# Minibinder substitutions against an HMA domain-containing protein

The target was an HMA domain-containing protein from Bacteroidia.

Target sequence: MKKIITLFAVIALSTGIGFAQKQQKKEKKQEVIEFTLNEEICQNCKRKIDNNIAFEKGVTGITYGKDGSTVQIRYRTDRTDPEKLQLAFEKVKLEVVEAKPIEQPAKKK

Starting minibinder: SAEMRKRQYLAEEERLAREFYRLKAQFEAAPKSDTARRDALLKQLREVYFAFDSVADNYLEEFPDPDAVRMRQELKDALKRLLNQ

Here is the predicted structure of the unmutated complex.
């Protein structure tokens, strides 16, 4: 009885609990980087960003700043980083003059 | 369980894909002169695409699935075509 219970608990831990811990880690780390461009973001600039940056690997959101010269990119940190994202802006002729990490709320939707 | 997680991923991907194609049909039916409606629909299409792509990326990390790879590419290609209209 005691030996059987111990073996069953070890099997359950190795097969069931390990997978449950992986399942609870379902959210991938996402961060937001704010890019300041060297010019005001007009409709043409918005189309460039919407049509190109949206398809960069790991991008999960695009938000334009109220000041008219900034754009926030939400991205998965396991897929990309701010340096790669800045290169993507420069490829479409949008010069970045500042890149600033943005603090995220503890819980995101 | 892994089986339940797989079903949950696939159900969410199906829901998002249905929403994407529903919005695509609305965009294609909208008159080209109604630029405000078409722009709003493109924004919604991008938001649904981001949600779908993230779920599919998580699914494929845990469950290799050639059909899911193909569907992910099909949605991306469909959105790109709409942006060229």
């Amino acid at each position: 009885m005691k030996k059987i219970i111990t073996l069953f608990a070890v099997i359950a831990l190795s097969t069931g609990i390990g997978f449950a811990q992986k399942q609870q880690k379902k959210e991938k780390k996402q961060e937001v980087i704010e890019f300041t461009l060297n010019e005001e973001i007009c409709q043409n600039c918005k189309r460039k960003i919407d049509n190109n940056i949206a398809f960069e690997k790991g991008v999960t959101g695009i938000t334009y700043g109220k000041d008219g010269s900034t754009v926030q990119i939400r991205y998965r940190t396991d897929r990309t980083d701010p340096e790669k994202l800045q290169l993507a802006f420069e490829k479409v002729k949008l010069e970045v003059v500042e890149a600033k990490p943005i603090e995220q709320p503890a819980k995101k939707k | 369980s892994a089986e339940m997680r797989k079903r949950q991923y696939l159900a969410e991907e199906e829901r998002l894909a249905r929403e994407f194609y529903r919005l695509k049909a609305q965009f294609e039916a909208a008159p080209k002169s109604d630029t405000a409606r078409r722009d709003a629909l493109l924004k919604q299409l991008r938001e649904v695409y981001f949600a779908f792509d993230s779920v599919a990326d998580n699914y494929l990390e845990e469950f290799p699935d050639p059909d899911a790879v193909r569907m992910r590419q099909e949605l991306k290609d469909a959105l790109k075509r709409l942006l060229n209209q």

All structures and changes in binding described here were predicted by computer, and none was measured in an experiment.

## Binder helices and the surface around target F55

Step 1 made the substitution F50I in binder helix 2, where the phenylalanine lay against target A54, V59, T60, G61 and I62. Predicted affinity decreased, and the starting design remained the running best. The variant could not be placed reliably on the target. Isoleucine is hydrophobic too, but it probably covered this patch less well than a broad, flat ring.

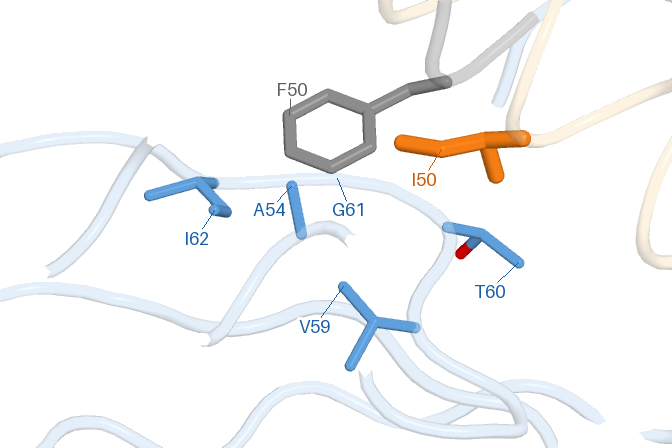
Binder F50I beside target A54, V59, T60, G61 and I62, with the old side chain gray, the new one orange and target residues blue. Dashes in these pictures mark polar contacts in a single prediction; only those that persist from model to model count as bonds in the text.

Step 2 tried K6R in helix 1, at a lysine with no consistent target contact. Predicted affinity was essentially unchanged, and the substitution was not kept. The binder shifted, but arginine, which carries the same charge, found no lasting partner either.

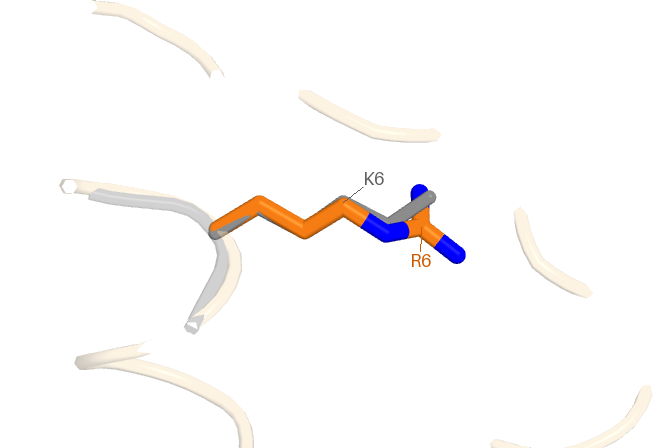
Binder K6R, with the old binder superimposed on the new pose and no target residue near enough to draw.

In step 3, K80M replaced a helix 3 lysine that rested against target F55. Predicted affinity fell sharply, and no dependable binding arrangement emerged. Lysine can lay its hydrocarbon stem along an aromatic ring while offering a positive charge at its tip. Methionine keeps only the nonpolar character, which suggests that the charged end mattered.

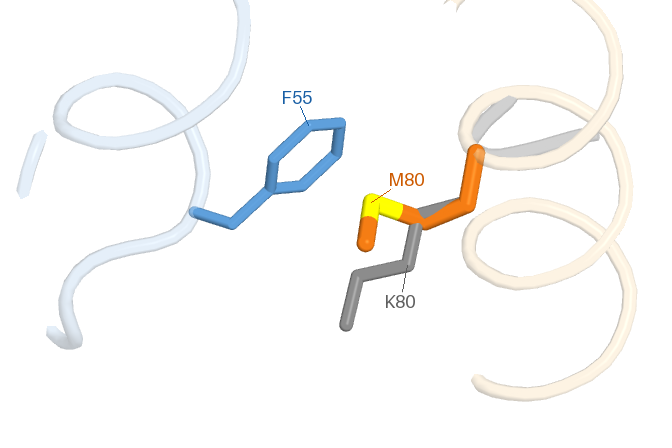
Binder K80M beside target F55, with the variant superimposed on the earlier pose.

Step 4 introduced F50V, again replacing the ring that covered target A54 and V59 through I62. The calculation strongly disfavored it and left the binder's position uncertain. Valine is a carbon smaller than isoleucine and fared worse, consistent with a patch that needs a large nonpolar surface.

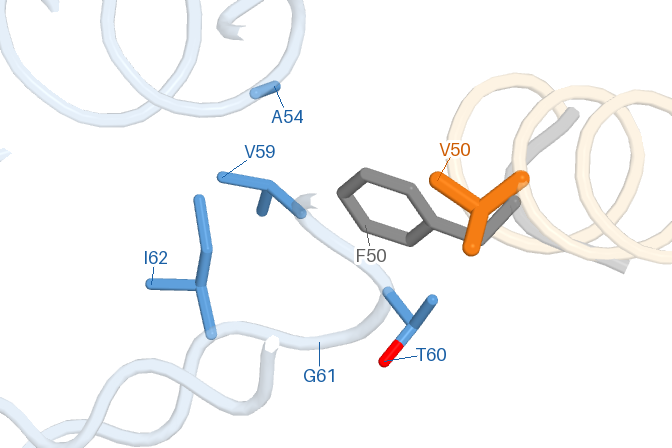
Binder F50V superimposed on the earlier pose, with target A54, V59, T60, G61 and I62.

Step 5 tested R46N in helix 2, where arginine formed a salt bridge with target D50. Predicted affinity was much lower, and the modelled complex was too uncertain to interpret. Being short and neutral, asparagine presumably lacked both the reach and the charge to pair with the aspartate.

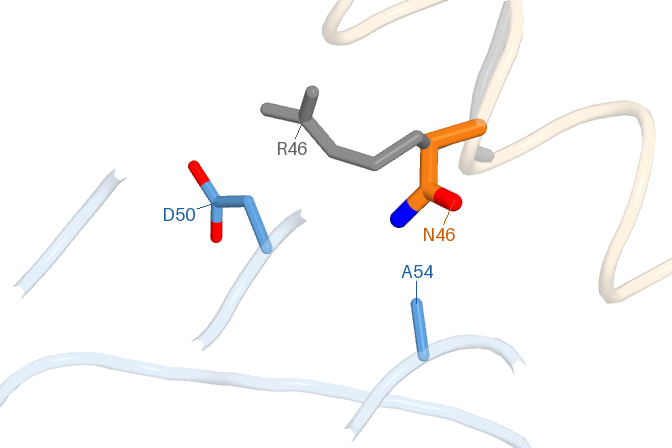
Binder R46N superimposed on the earlier pose, with target D50 and A54.

Step 6 made Y49W in helix 2, at a tyrosine that leaned on target F55. Predicted affinity rose substantially, and this variant became the running best. In a shifted pose, tryptophan kept the F55 contact and added a hydrogen bond to the backbone of target A54. Its indole probably suited the site by combining a wide packing surface with an NH donor in one rigid group.

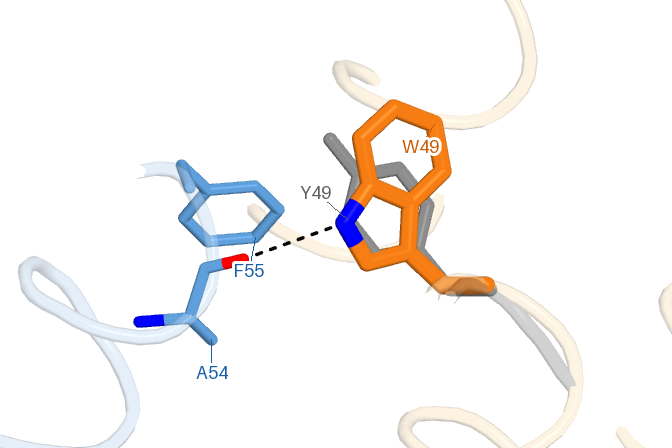
Binder Y49W beside target A54 and F55, with the old binder superimposed on the new pose.

## Helix 2 contacts and the helix 1 periphery

In step 7, E61D shortened a helix 2 glutamate that, in the running best, formed a salt bridge with target R79. The predicted effect was positive, so D61 was carried forward with W49. Aspartate kept the bridge to this loop arginine as the binder moved. A shorter acid may lose less freedom on pairing, although the contacts alone did not explain the gain.

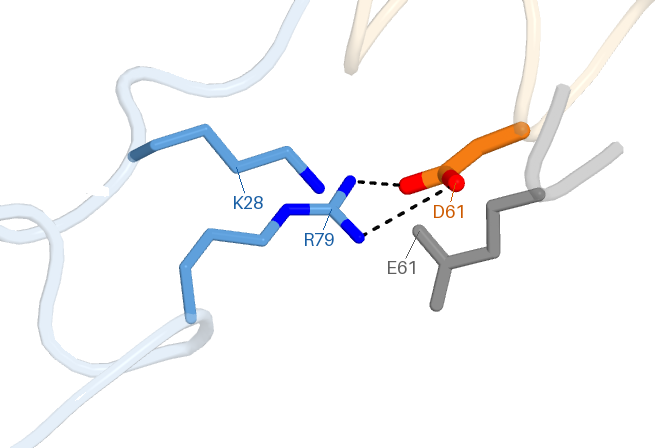
Binder E61D with target K28 and R79.

Step 8 placed Q8F in helix 1, where glutamine only grazed target Q21. Predicted affinity stayed about level, leaving the running best in place. The phenylalanine made no persistent contact, so its added hydrophobic surface apparently went unused.

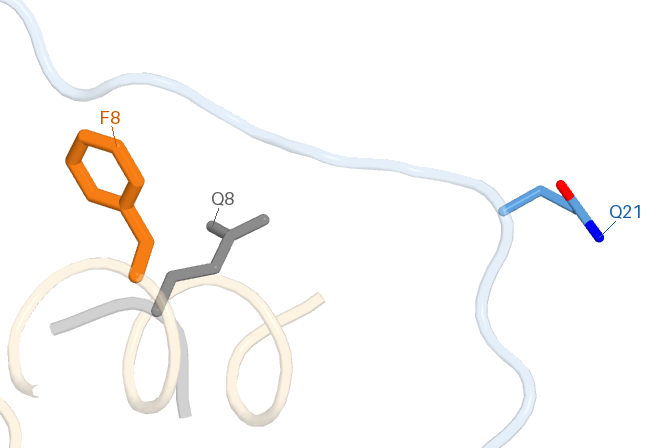
Binder Q8F with target Q21.

Step 9 combined R46Y and F50H, replacing the arginine paired with target D50 and the ring lying on target A54 and V59 through I62. The predicted effect was strongly negative, with no trustworthy pose. Tyrosine cannot supply arginine's charge, and histidine is smaller and more polar than phenylalanine. Either change could have contributed, and their effects could not be separated.

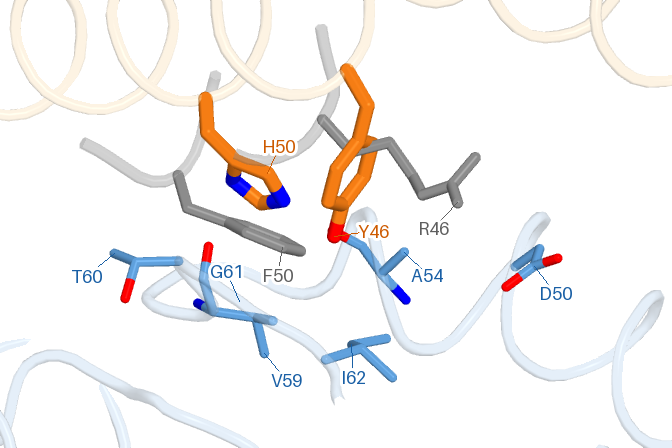
Binder F50H and R46Y with target D50, A54, V59, T60, G61 and I62.

Step 10 paired S1H, at the binder's amino terminus, with Y21M in helix 1. The serine had no regular partner, and the tyrosine only brushed target M1. The calculation was indifferent to the pair, which was set aside. The pose changed, but neither new residue engaged the target steadily, suggesting that these positions contributed little.

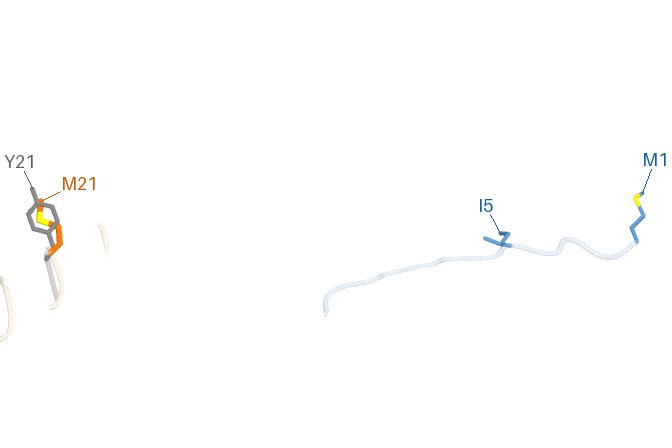
Binder Y21M with target M1 and I5.

Step 11 tested N58Y in helix 2, where asparagine touched target K28 and hydrogen-bonded to target R76. Predicted affinity decreased greatly. Tyrosine preserved both interactions and also lay against R76, but the binder moved, losing the packing of its D57 against target R79 and its L83 against target N51. Accommodating the bulky ring may have cost more across the interface than it gained locally.

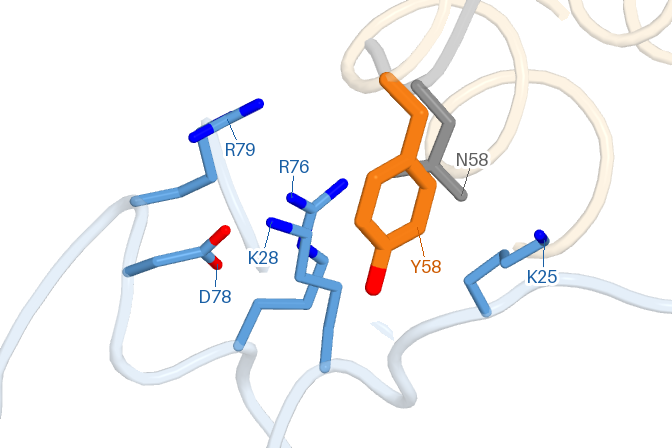
Binder N58Y with target K25, K28, R76, D78 and R79.

## Binder position 49 opposite target A54 and F55

In step 12, W49N replaced the tryptophan that contacted target F55 and hydrogen-bonded to the A54 backbone. Predicted affinity was lower than that of the running best. The binder shifted, and asparagine made only glancing contact with F55 and no bond to A54. Its amide can donate hydrogen bonds, but it probably lacked the indole's reach and surface.

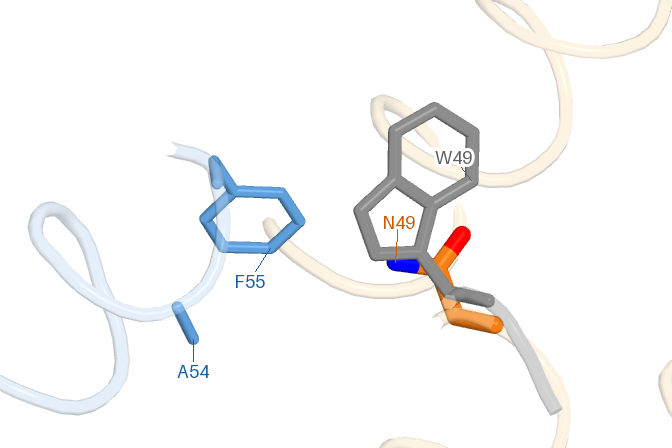
Binder W49N with target A54 and F55.

Step 13, W49Y, exchanged the same tryptophan at target A54 and F55 for the starting residue, now with D61 present. Predicted affinity fell steeply. Tyrosine still met F55, but the A54 bond was gone. In the altered pose, binder S54 lost its hydrogen bonds to target R76, while binder D57 gained packing and a salt bridge there. Together with step 6, this suggested that tryptophan helped seat the whole of helix 2.

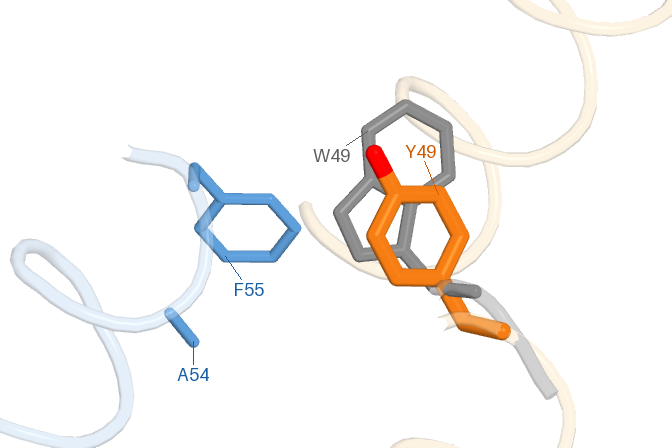
Binder W49Y with target A54 and F55.

## The target's amino-terminal segment, helix and arginines

Step 14 joined R7Y in helix 1 with K76V in helix 3. The arginine had no stable contact, whereas the lysine lay against target F55. The pair was disfavored by the calculation. Y7 reached target T15 and V76 still touched F55. Elsewhere, binder M71 met target F8, binder L83 met target D50, and binder N84 hydrogen-bonded to target N51. These added contacts did not account for the decline, which could not be assigned to either substitution.

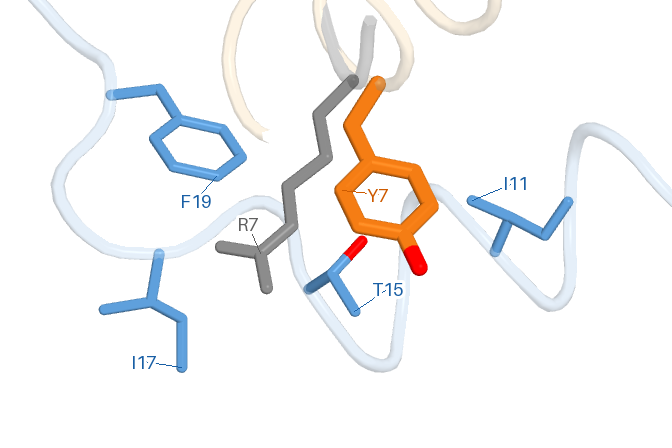
Binder R7Y with target I11, T15, I17 and F19.

Step 15 tried L10F in helix 1, at a leucine in marginal contact with target I11. Predicted affinity hardly moved, and leucine was retained. Phenylalanine settled against target F8 and I11, and binder M71 also reached F8. Extra packing on the target's amino-terminal segment therefore seemed to be worth little.

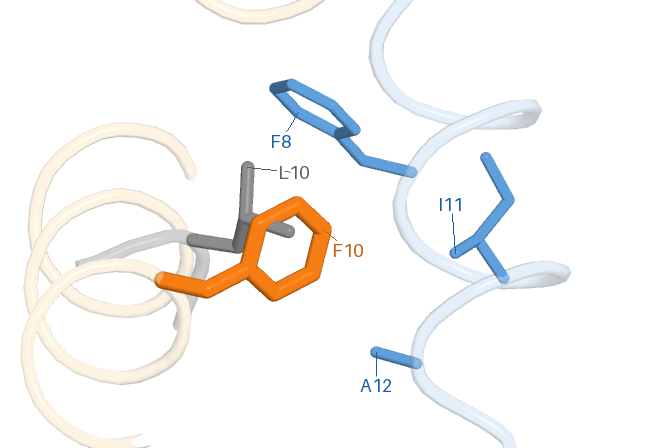
Binder L10F with target F8, I11 and A12.

Step 16 made W49V, removing the indole that spanned target F55 and the A54 backbone. Predicted affinity was far lower. Valine held no steady contact, and as the binder shifted, its R46 lost packing against target D50. Tyrosine, asparagine and valine all lacked the A54 hydrogen bond, a plausible shared cause of their losses, though the contacts did not reveal why asparagine cost least.

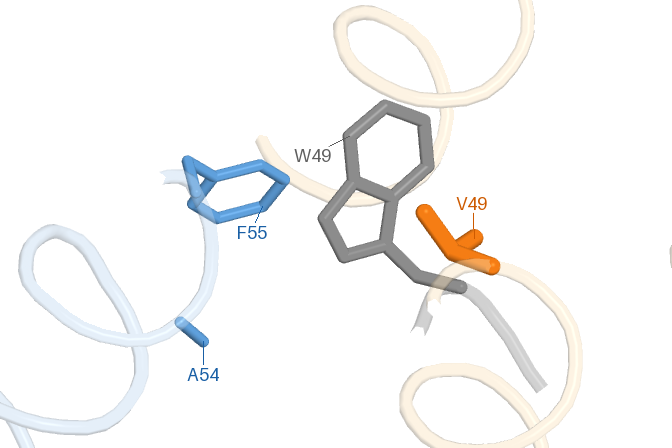
Binder W49V with target A54 and F55.

Step 17 combined N58D in helix 2 with L83Q in helix 3. The asparagine touched target K28 and hydrogen-bonded to target R76, while the leucine rested on target N51 and F55. Predicted affinity increased, and both substitutions entered the running best. In a shifted pose, D58 formed salt bridges with target R76 and R79. Q83 lay against target D50 and hydrogen-bonded to its backbone and to target N51, which also gained a bond from binder N84. Better charge matching and added polar contacts were both plausible causes, but neither substitution was tested alone.

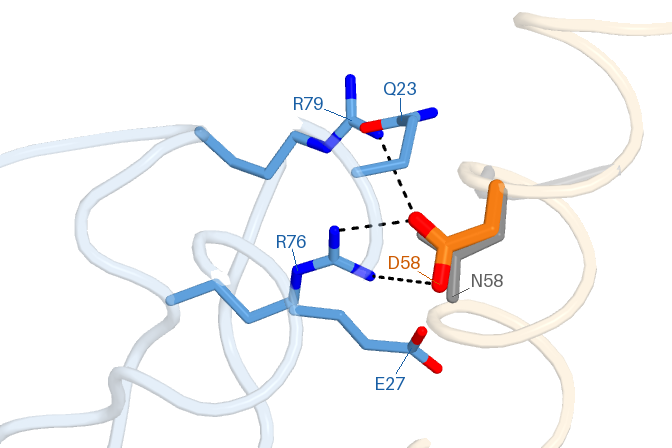
Binder N58D with target Q23, E27, R76 and R79, with the old binder superimposed on the new pose.

## The interface as a whole

The best design overall carried Y49W, N58D, E61D and L83Q. Its interface was modelled with confidence, and its predicted affinity was much higher than that of the start.

Final minibinder: SAEMRKRQYLAEEERLAREFYRLKAQFEAAPKSDTARRDALLKQLREVWFAFDSVADDYLDEFPDPDAVRMRQELKDALKRLQNQ

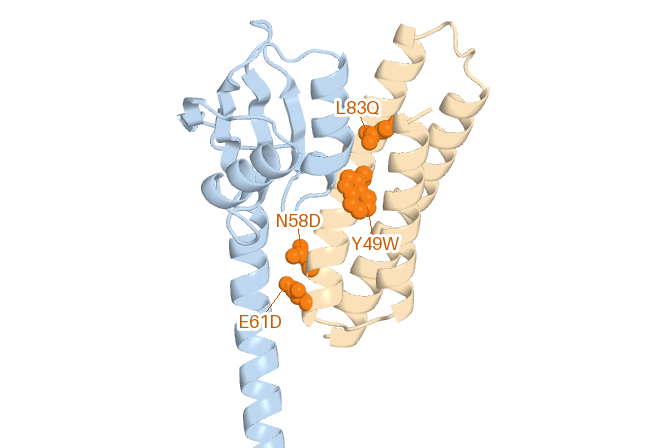
The final complex, with the target pale blue, the binder pale orange and side chains that differ from the start shown as orange spheres.

The predictions favored a binder with two aromatic anchors on helix 2: tryptophan at 49, to meet target F55 and the A54 backbone, and phenylalanine at 50, to cover target A54 and V59 through I62. Beside them, they favored arginine at 46 opposite target D50. Binder K76, L79 and K80 completed the packing around target F55, with lysine clearly preferred to methionine at 80.

Facing target R76 and R79, the favored design offered a hydrogen-bonding serine at 54 and aspartates at 57, 58 and 61, although among these only D61 was shown to help on its own. Near target D50 and N51, it presented the amides Q83 and N84. The calculations argued against smaller side chains at binder positions 49 and 50, loss of the positive charge at 46 or 80, and a bulky ring at 58, and they showed no benefit from added hydrophobic surface on helix 1.